User: The target is the antitoxin HicB from Micrococcaceae.

Target sequence: MTKKITVTANRWAHGWELIIDEDKATQVRSLAKAQQQVRDYFDTLEPELDHSDLVVHLVYADVEEELRQAREAQAAARKAEEEAAQKVRAVVAQLRSEGVSLADTAALLEVSKSRIQQLQAA

Starting antibody Fv, numbered sequentially along each chain: VH: QVQLQESGPGLVKPSETLSLTCTVSGGSSSGLSGRSGWIRQPPGKGLEWIGSIFHNGITDYNPSLKSRVTISVDTSKNQFSLKMNSMTAADTAVYYCARTNLALLRGLPRGGGSLFAYWGQGTLVTVSS VL: QSALTQPPSVSGAPGQRVAISCTGSSANIGAGSSVHWYQQLPRTAPKLLIYGNNKRPSGVPDRFSGSQSGTSASLVITGLQPEDEADYFCQSDDYSIPTLVFGTGTKVTVL

A model of the two together, with the target as the first chain:
Amino acid sequence: MTKKITVTANRWAHGWELIIDEDKATQVRSLAKAQQQVRDYFDTLEPELDHSDLVVHLVYADVEEELRQAREAQAAARKAEEEAAQKVRAVVAQLRSEGVSLADTAALLEVSKSRIQQLQAA
Amino acid sequence: QVQLQESGPGLVKPSETLSLTCTVSGGSSSGLSGRSGWIRQPPGKGLEWIGSIFHNGITDYNPSLKSRVTISVDTSKNQFSLKMNSMTAADTAVYYCARTNLALLRGLPRGGGSLFAYWGQGTLVTVSS
Amino acid sequence: QSALTQPPSVSGAPGQRVAISCTGSSANIGAGSSVHWYQQLPRTAPKLLIYGNNKRPSGVPDRFSGSQSGTSASLVITGLQPEDEADYFCQSDDYSIPTLVFGTGTKVTVL
């Protein structure tokens, strides 16, 4: 199992302070080196333990709310796409049950006959 | 409780080197994690940041002092030190060591880690012949 | 010599409200740097009073509050007490030099 820890990245004038917890912090000039720096820090602090599977999840407070809002918007878009797909499947089911042919159903929805067959199978 | 204590000479001759050490006690044994810094205050004047150091030896210095300042850390002794070359009368000041408090740093905007929560009592350094 | 500008002094009677401005630039407070505030009682070391613009460490009374807007920050003391007579300093990062900068300091006098 990969071990994951959340590390707060605080930007300061020349780099980043990496806050692990109330007692542990380290520092990098570039976040690209954060993963290795945190592993090196724990290798020094706990030399008898293996930290090669440690994965660092970085959180930067200045953009965390904007990222959260972006992720929420993406989730809402996926839900809207799912709801639209359900409505299309319901229309296909209704037309086919009324005896509308595969070809005529495809023409009404402006898609291929094979697409109608896919929507029926769902 | 975290305590900081400056030690070193209170009198320095002009052109000589100041050497101060800050000993940290009462804290975690995490090897001086977080920012450690030196700040000075000339008599009757404001605060001037001299520089900071992290446990891994990365330093940052006030650009106006950088050419004559070296800060070092010894994590095994819970100590960090200031060396300042070419002292003049203008360098007469109270010298403080200070450290951040990591418990306060979560969720702060940029610059949050630059806070100094723990201070030594300060040591007056006089530059006089 | 880039410092954050503070008024040299402010005064108030016990129970009154005083405000201390801390004026910076687009390179420091205006770049979004956190502002920290320190109280320095006579002949003592500075003490952290406000951090992260508006947060109080444990033990600081809620009559102390901080705020930041644009390129400036403000420390407000309500219900002024005699023990609040001290020097007050703001602090910010400056991203252009770069460096840490302190304010010029404000003496608060309780009348």

All structures and binding outcomes here come from computer prediction, not from experimental measurement.

With H: and L: marking the antibody's heavy and light chains, and target residues unprefixed, what does L:S96G do?

Advisor: L:Ser96, in CDR-L3, has no lasting target contact. The variant ranks about level with the start and is set aside. Glycine makes no contact either, so this side chain seems dispensable.

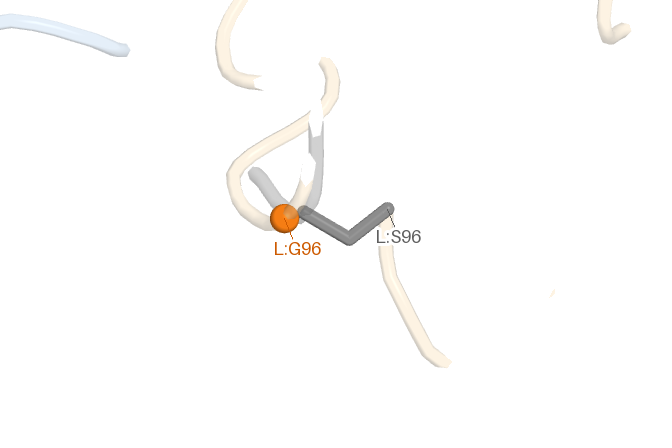
L:S96G, with no target residue near enough to draw; close-ups show old side chains gray, new ones orange and target residues blue. Only one of the repeated predictions is pictured each time, with dashes for its possible hydrogen bonds; only those that persist from model to model count as bonds in the text.

User: What about H:S33W?

Advisor: H:Ser33, in CDR-H1, rests against Lys24 and Ala25 and hydrogen-bonds to Tyr41 and the Ala25 backbone. Predicted affinity falls sharply. The complex can no longer be modelled reliably, possibly because tryptophan is too bulky here.

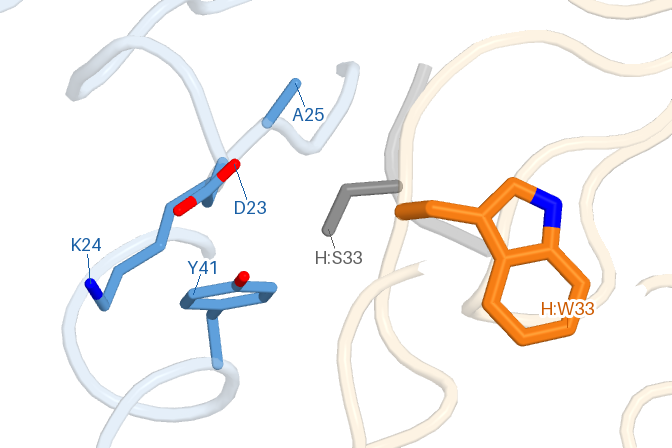
H:S33W beside Asp23, Lys24, Ala25 and Tyr41.

User: And H:S114P?

Advisor: H:Ser114, in CDR-H3, only grazes Trp12. This is a large predicted gain, and the variant becomes the working design. Proline lies against Trp12, while salt bridges form from H:Arg35 to Glu17 and from H:Asp60 to Arg29. Its ring probably suits the flat indole and may stiffen the loop.

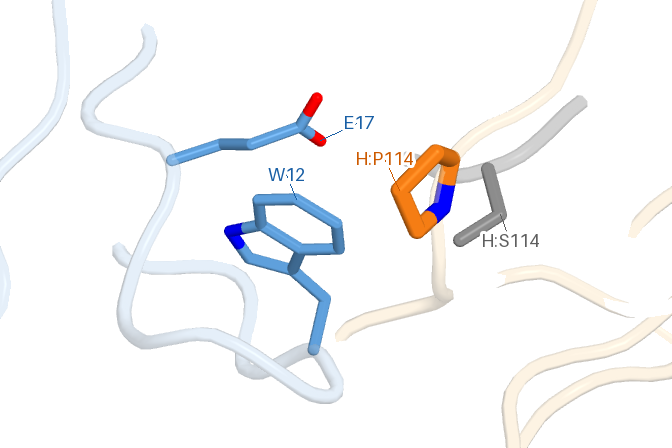
H:S114P near Trp12 and Glu17.

User: How does H:S28K + H:A103H fare?

Advisor: H:Ser28 in CDR-H1 touches Asp23, and H:Ala103 in CDR-H3 brushes Glu22. The ranking hardly moves, so neither substitution stays. Histidine hydrogen-bonds to Glu22 while lysine only skims Asp23, perhaps trading one contact for another.

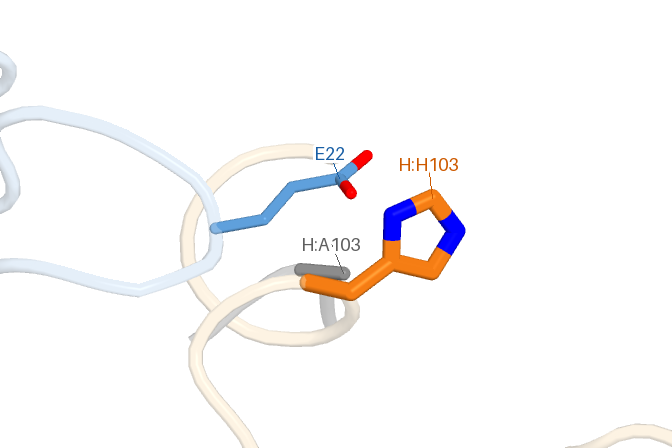
H:A103H beside Glu22.

User: What happens with H:L102N?

Advisor: H:Leu102, in CDR-H3, covers Ile19 and the stretch from Glu22 to Ala25. Predicted affinity holds steady, and leucine stays. Asparagine touches only Glu22, but new contacts elsewhere, including H:Pro114 against Glu17, may compensate.

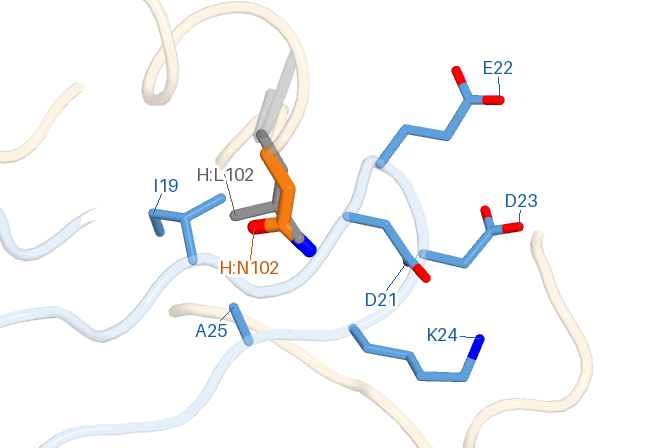
H:L102N near Ile19 and Asp21 through Ala25.

User: And H:S33E + H:R35L?

Advisor: H:Ser33 bonds to Ala25 and Tyr41; H:Arg35, also in CDR-H1, leans on Trp12 and pairs with Glu17. The variant is far inferior by the score, with no trustworthy binding arrangement. Leucine cannot form the salt bridge, and glutamate may crowd position 33, but their effects cannot be separated.

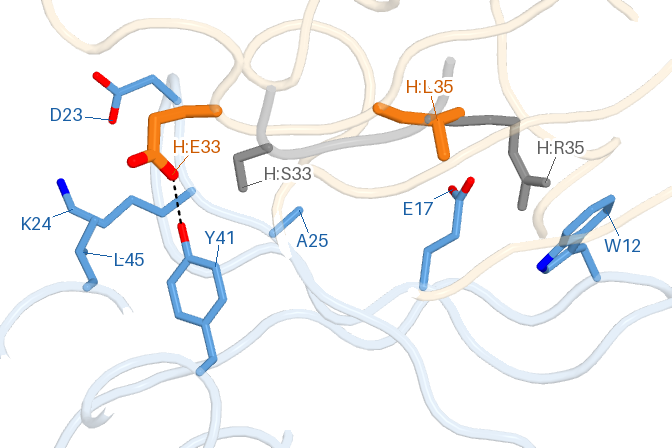
H:S33E + H:R35L near Trp12, Glu17, Ala25 and Tyr41.

User: What does H:D60N + H:P114E do?

Advisor: H:Asp60, in CDR-H2, contacts Trp12, hydrogen-bonds to His14 and Gln27, and pairs with Arg29; H:Pro114 sits on Trp12. A large predicted loss follows. Both replacements still touch Trp12, but asparagine loses the Gln27 and Arg29 links. Either the missing charge or the missing proline could be responsible.

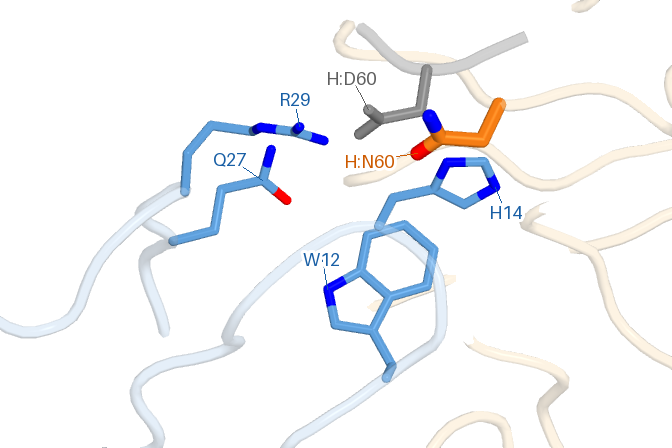
H:D60N among Trp12, His14, Gln27 and Arg29.

User: What about H:S28I + H:P114F?

Advisor: The serine touches Asp23, and the proline Trp12. This variant ranks much lower. Neither new residue holds a target contact, and H:His55 leaves Thr26. An aromatic ring apparently cannot stand in for proline, though isoleucine may contribute to the drop.

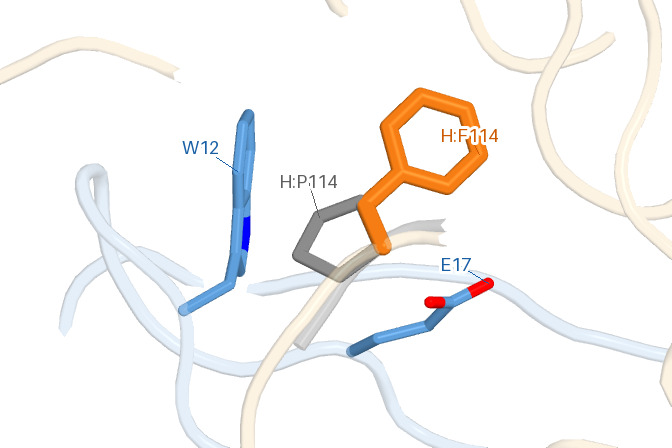
H:P114F near Trp12 and Glu17.

User: And H:S33A + H:R110K?

Advisor: H:Ser33 contacts Lys24, Ala25 and Tyr41, while H:Arg110, in CDR-H3, grazes Tyr60 and Asp62. Predicted affinity is essentially unchanged, and the pair is dropped. Alanine gives up serine's hydrogen bonds and merely brushes Asp23; lysine settles against Asp62. Small size may matter more than the hydroxyl at 33, unless lysine masks a loss.

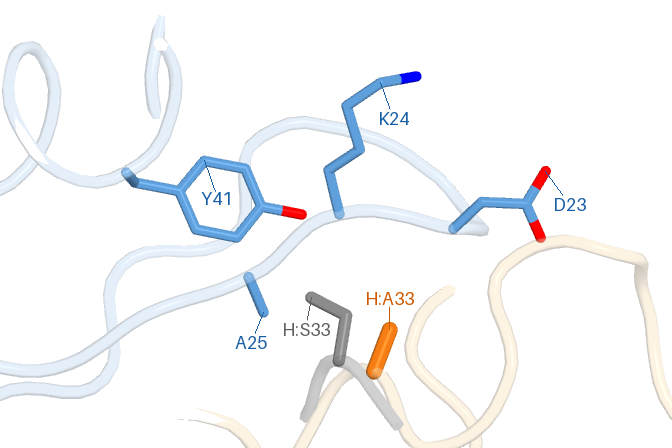
H:S33A beside Asp23, Lys24, Ala25 and Tyr41.

User: How does H:G34N + H:R106S compare?

Advisor: H:Gly34 in CDR-H1 just reaches Ala25, and H:Arg106 in CDR-H3 lies along Ile19 and Asp21. Predicted affinity falls steeply. Asparagine finds no stable partner, and serine keeps only a faint touch on Ile19. Losing arginine's reach or glycine's backbone freedom could explain it.

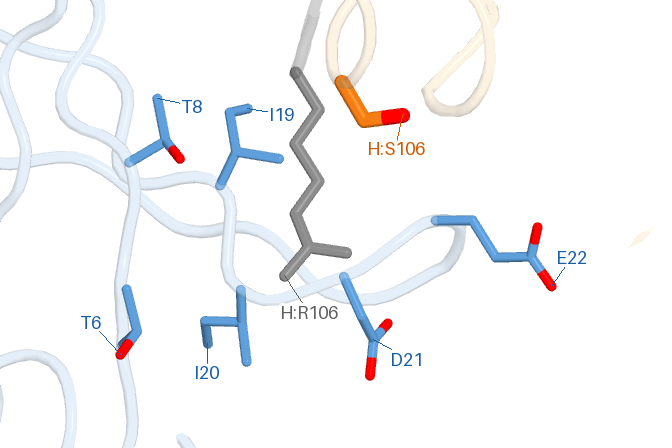
H:R106S near Thr8, Ile19 and Asp21.

User: What about L:L100I?

Advisor: L:Leu100, in CDR-L3, rests on Trp12. The two designs rank about equally, so leucine remains. Isoleucine also meets Trp12, suggesting that either hydrophobic shape serves.

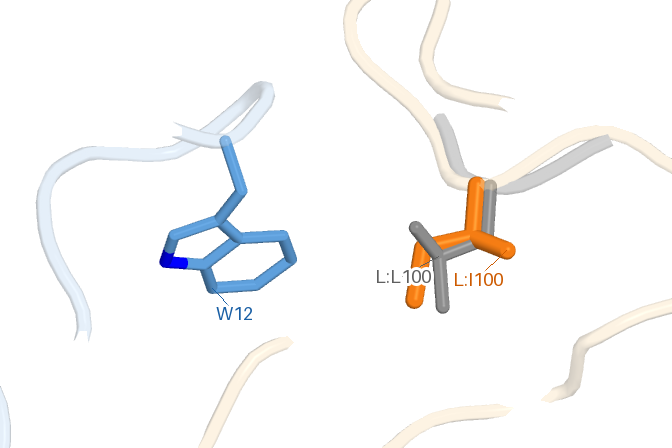
L:L100I beside Trp12.

User: And H:N56D + H:T59A?

Advisor: In CDR-H2, H:Asn56 lightly touches Thr26 and Gln37, and the H:Thr59 backbone hydrogen-bonds to Arg29. The variant is superior by the score and becomes the working design. Aspartate hydrogen-bonds to Gln27 and Gln37, and the H:Ile58 backbone bonds to Gln27, while alanine only skims Arg29. A carboxylate plausibly suits those glutamine amides, though neither substitution is tested alone.

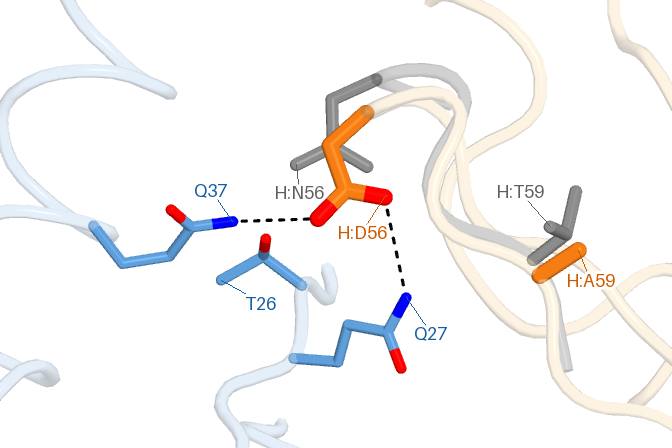
H:N56D + H:T59A near Thr26, Gln27 and Gln37.

User: What does H:L102N do in this background?

Advisor: Leucine here spans Glu22 to Ala25. Again there is no clear predicted change, and leucine stays. Asparagine touches Glu22 and hydrogen-bonds to its backbone, so polar contact may offset the lost packing.

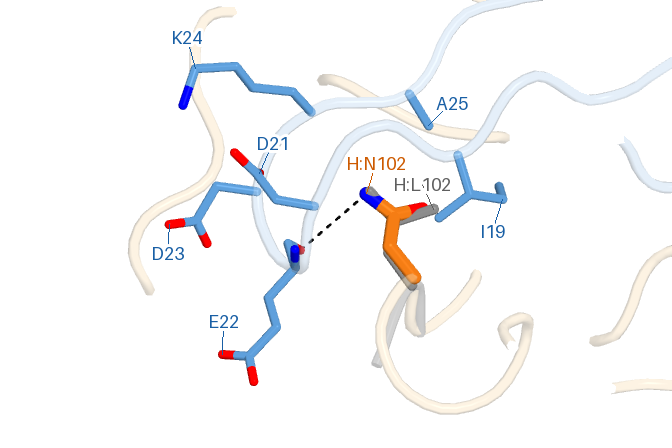
H:L102N near Ile19 and Asp21 through Ala25.

User: And H:F54N?

Advisor: H:Phe54, in CDR-H2, lies across Glu17, Thr26 and Gln27. The variant ranks lower. Asparagine reaches only Gln27, and H:Ser33 loses its bond to Ala25. The broad ring probably covers these strands better than a short amide can.

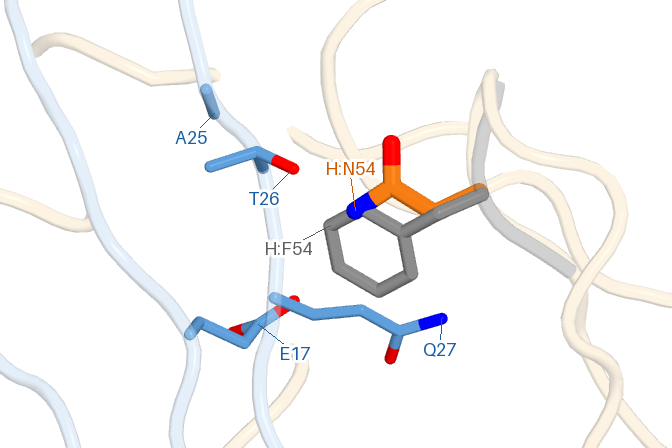
H:F54N near Glu17, Ala25, Thr26 and Gln27.

User: What happens with H:G34P + H:R110G?

Advisor: H:Gly34 grazes Ala25, and H:Arg110 brushes Ala61 and Asp62. The result is a predicted loss. The new glycine makes backbone hydrogen bonds to Arg11 and Asp62, but proline just skims Asp23, and H:Ser33 loses Lys24, Ala25 and Tyr41. Proline may distort CDR-H1, although the pairing leaves that uncertain.

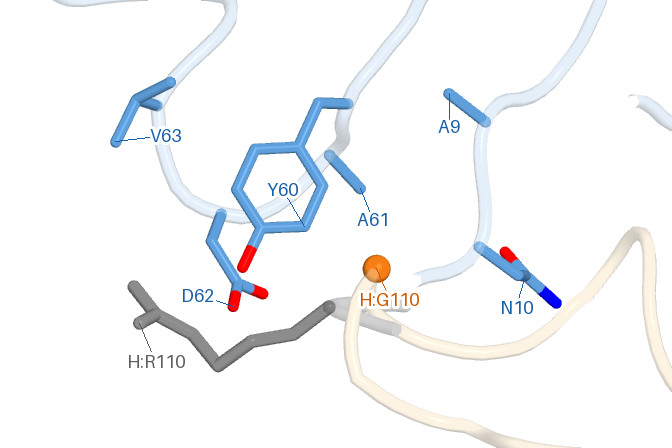
H:R110G near Asn10, Tyr60, Ala61 and Asp62.

User: What about H:L105I + H:R110F?

Advisor: H:Leu105, in CDR-H3, rests on Ile19, and H:Arg110 is in slight contact with Ala61 and Asp62. The ranking is about even, so the pair is not kept. Isoleucine adds Asn10, and phenylalanine lies against Tyr60 and Asp62. The contacts do not explain why this brings no benefit.

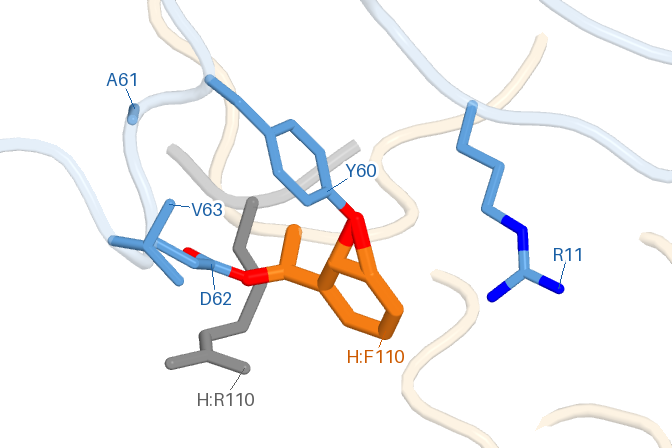
H:R110F near Arg11, Tyr60, Ala61 and Asp62.

User: And H:R106F + H:P114Y?

Advisor: H:Arg106 contacts Ile19 and Asp21, and H:Pro114 contacts Trp12. Predicted affinity falls a long way. Phenylalanine spreads over Thr8 and Ile19 through Asp21, but tyrosine has no stable contact, and framework H:Trp49 leaves Trp12. Losing proline is a likely cause, though losing arginine's charge beside Asp21 could also matter.

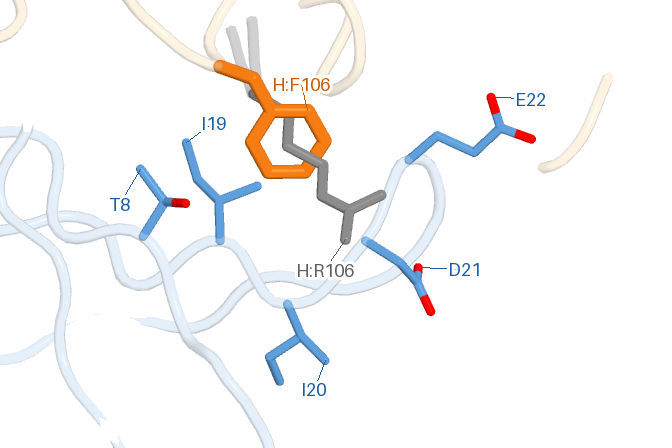
H:R106F near Thr8, Ile19, Ile20 and Asp21.

User: Which design is best overall, and what does this target want?

Advisor: The design carrying H:S114P + H:N56D + H:T59A ranks far higher than the start, with a confidently predicted interface.

Final sequence: VH: QVQLQESGPGLVKPSETLSLTCTVSGGSSSGLSGRSGWIRQPPGKGLEWIGSIFHDGIADYNPSLKSRVTISVDTSKNQFSLKMNSMTAADTAVYYCARTNLALLRGLPRGGGPLFAYWGQGTLVTVSS VL: QSALTQPPSVSGAPGQRVAISCTGSSANIGAGSSVHWYQQLPRTAPKLLIYGNNKRPSGVPDRFSGSQSGTSASLVITGLQPEDEADYFCQSDDYSIPTLVFGTGTKVTVL

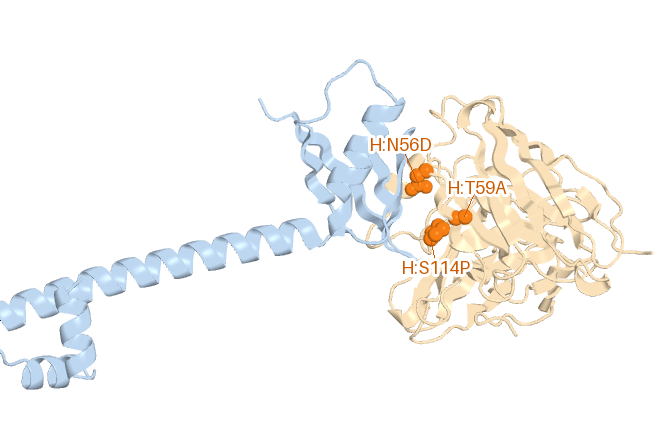
The final complex, with the target pale blue, the antibody pale orange and side chains that differ from the start as orange spheres.

The predictions favor enclosing Trp12 with H:Pro114, H:Trp49 and CDR-L3, where leucine or isoleucine serves at L:100. Proline at H:114 has the clearest support: it helps alone, and every pair replacing it ranks far lower.

On the neighboring surface, they favor a broad ring at H:54 and complementary polar groups: H:Arg35 for Glu17, H:Asp60 for Arg29, and H:Asp56 for Gln27 and Gln37. A long, basic side chain also seems to suit H:106, by Ile19 and Asp21. Support for these charged residues comes only from paired substitutions.

Near Ala25 and Tyr41, the predictions favor a small residue at H:33 and, less certainly, glycine at H:34. Positions H:102, H:103, H:105, H:110 and L:96 look more tolerant, with little to gain from the replacements tried. They argue against bulk at H:33, aromatics or glutamate at H:114, shrinking H:54, and removing the salt bridges.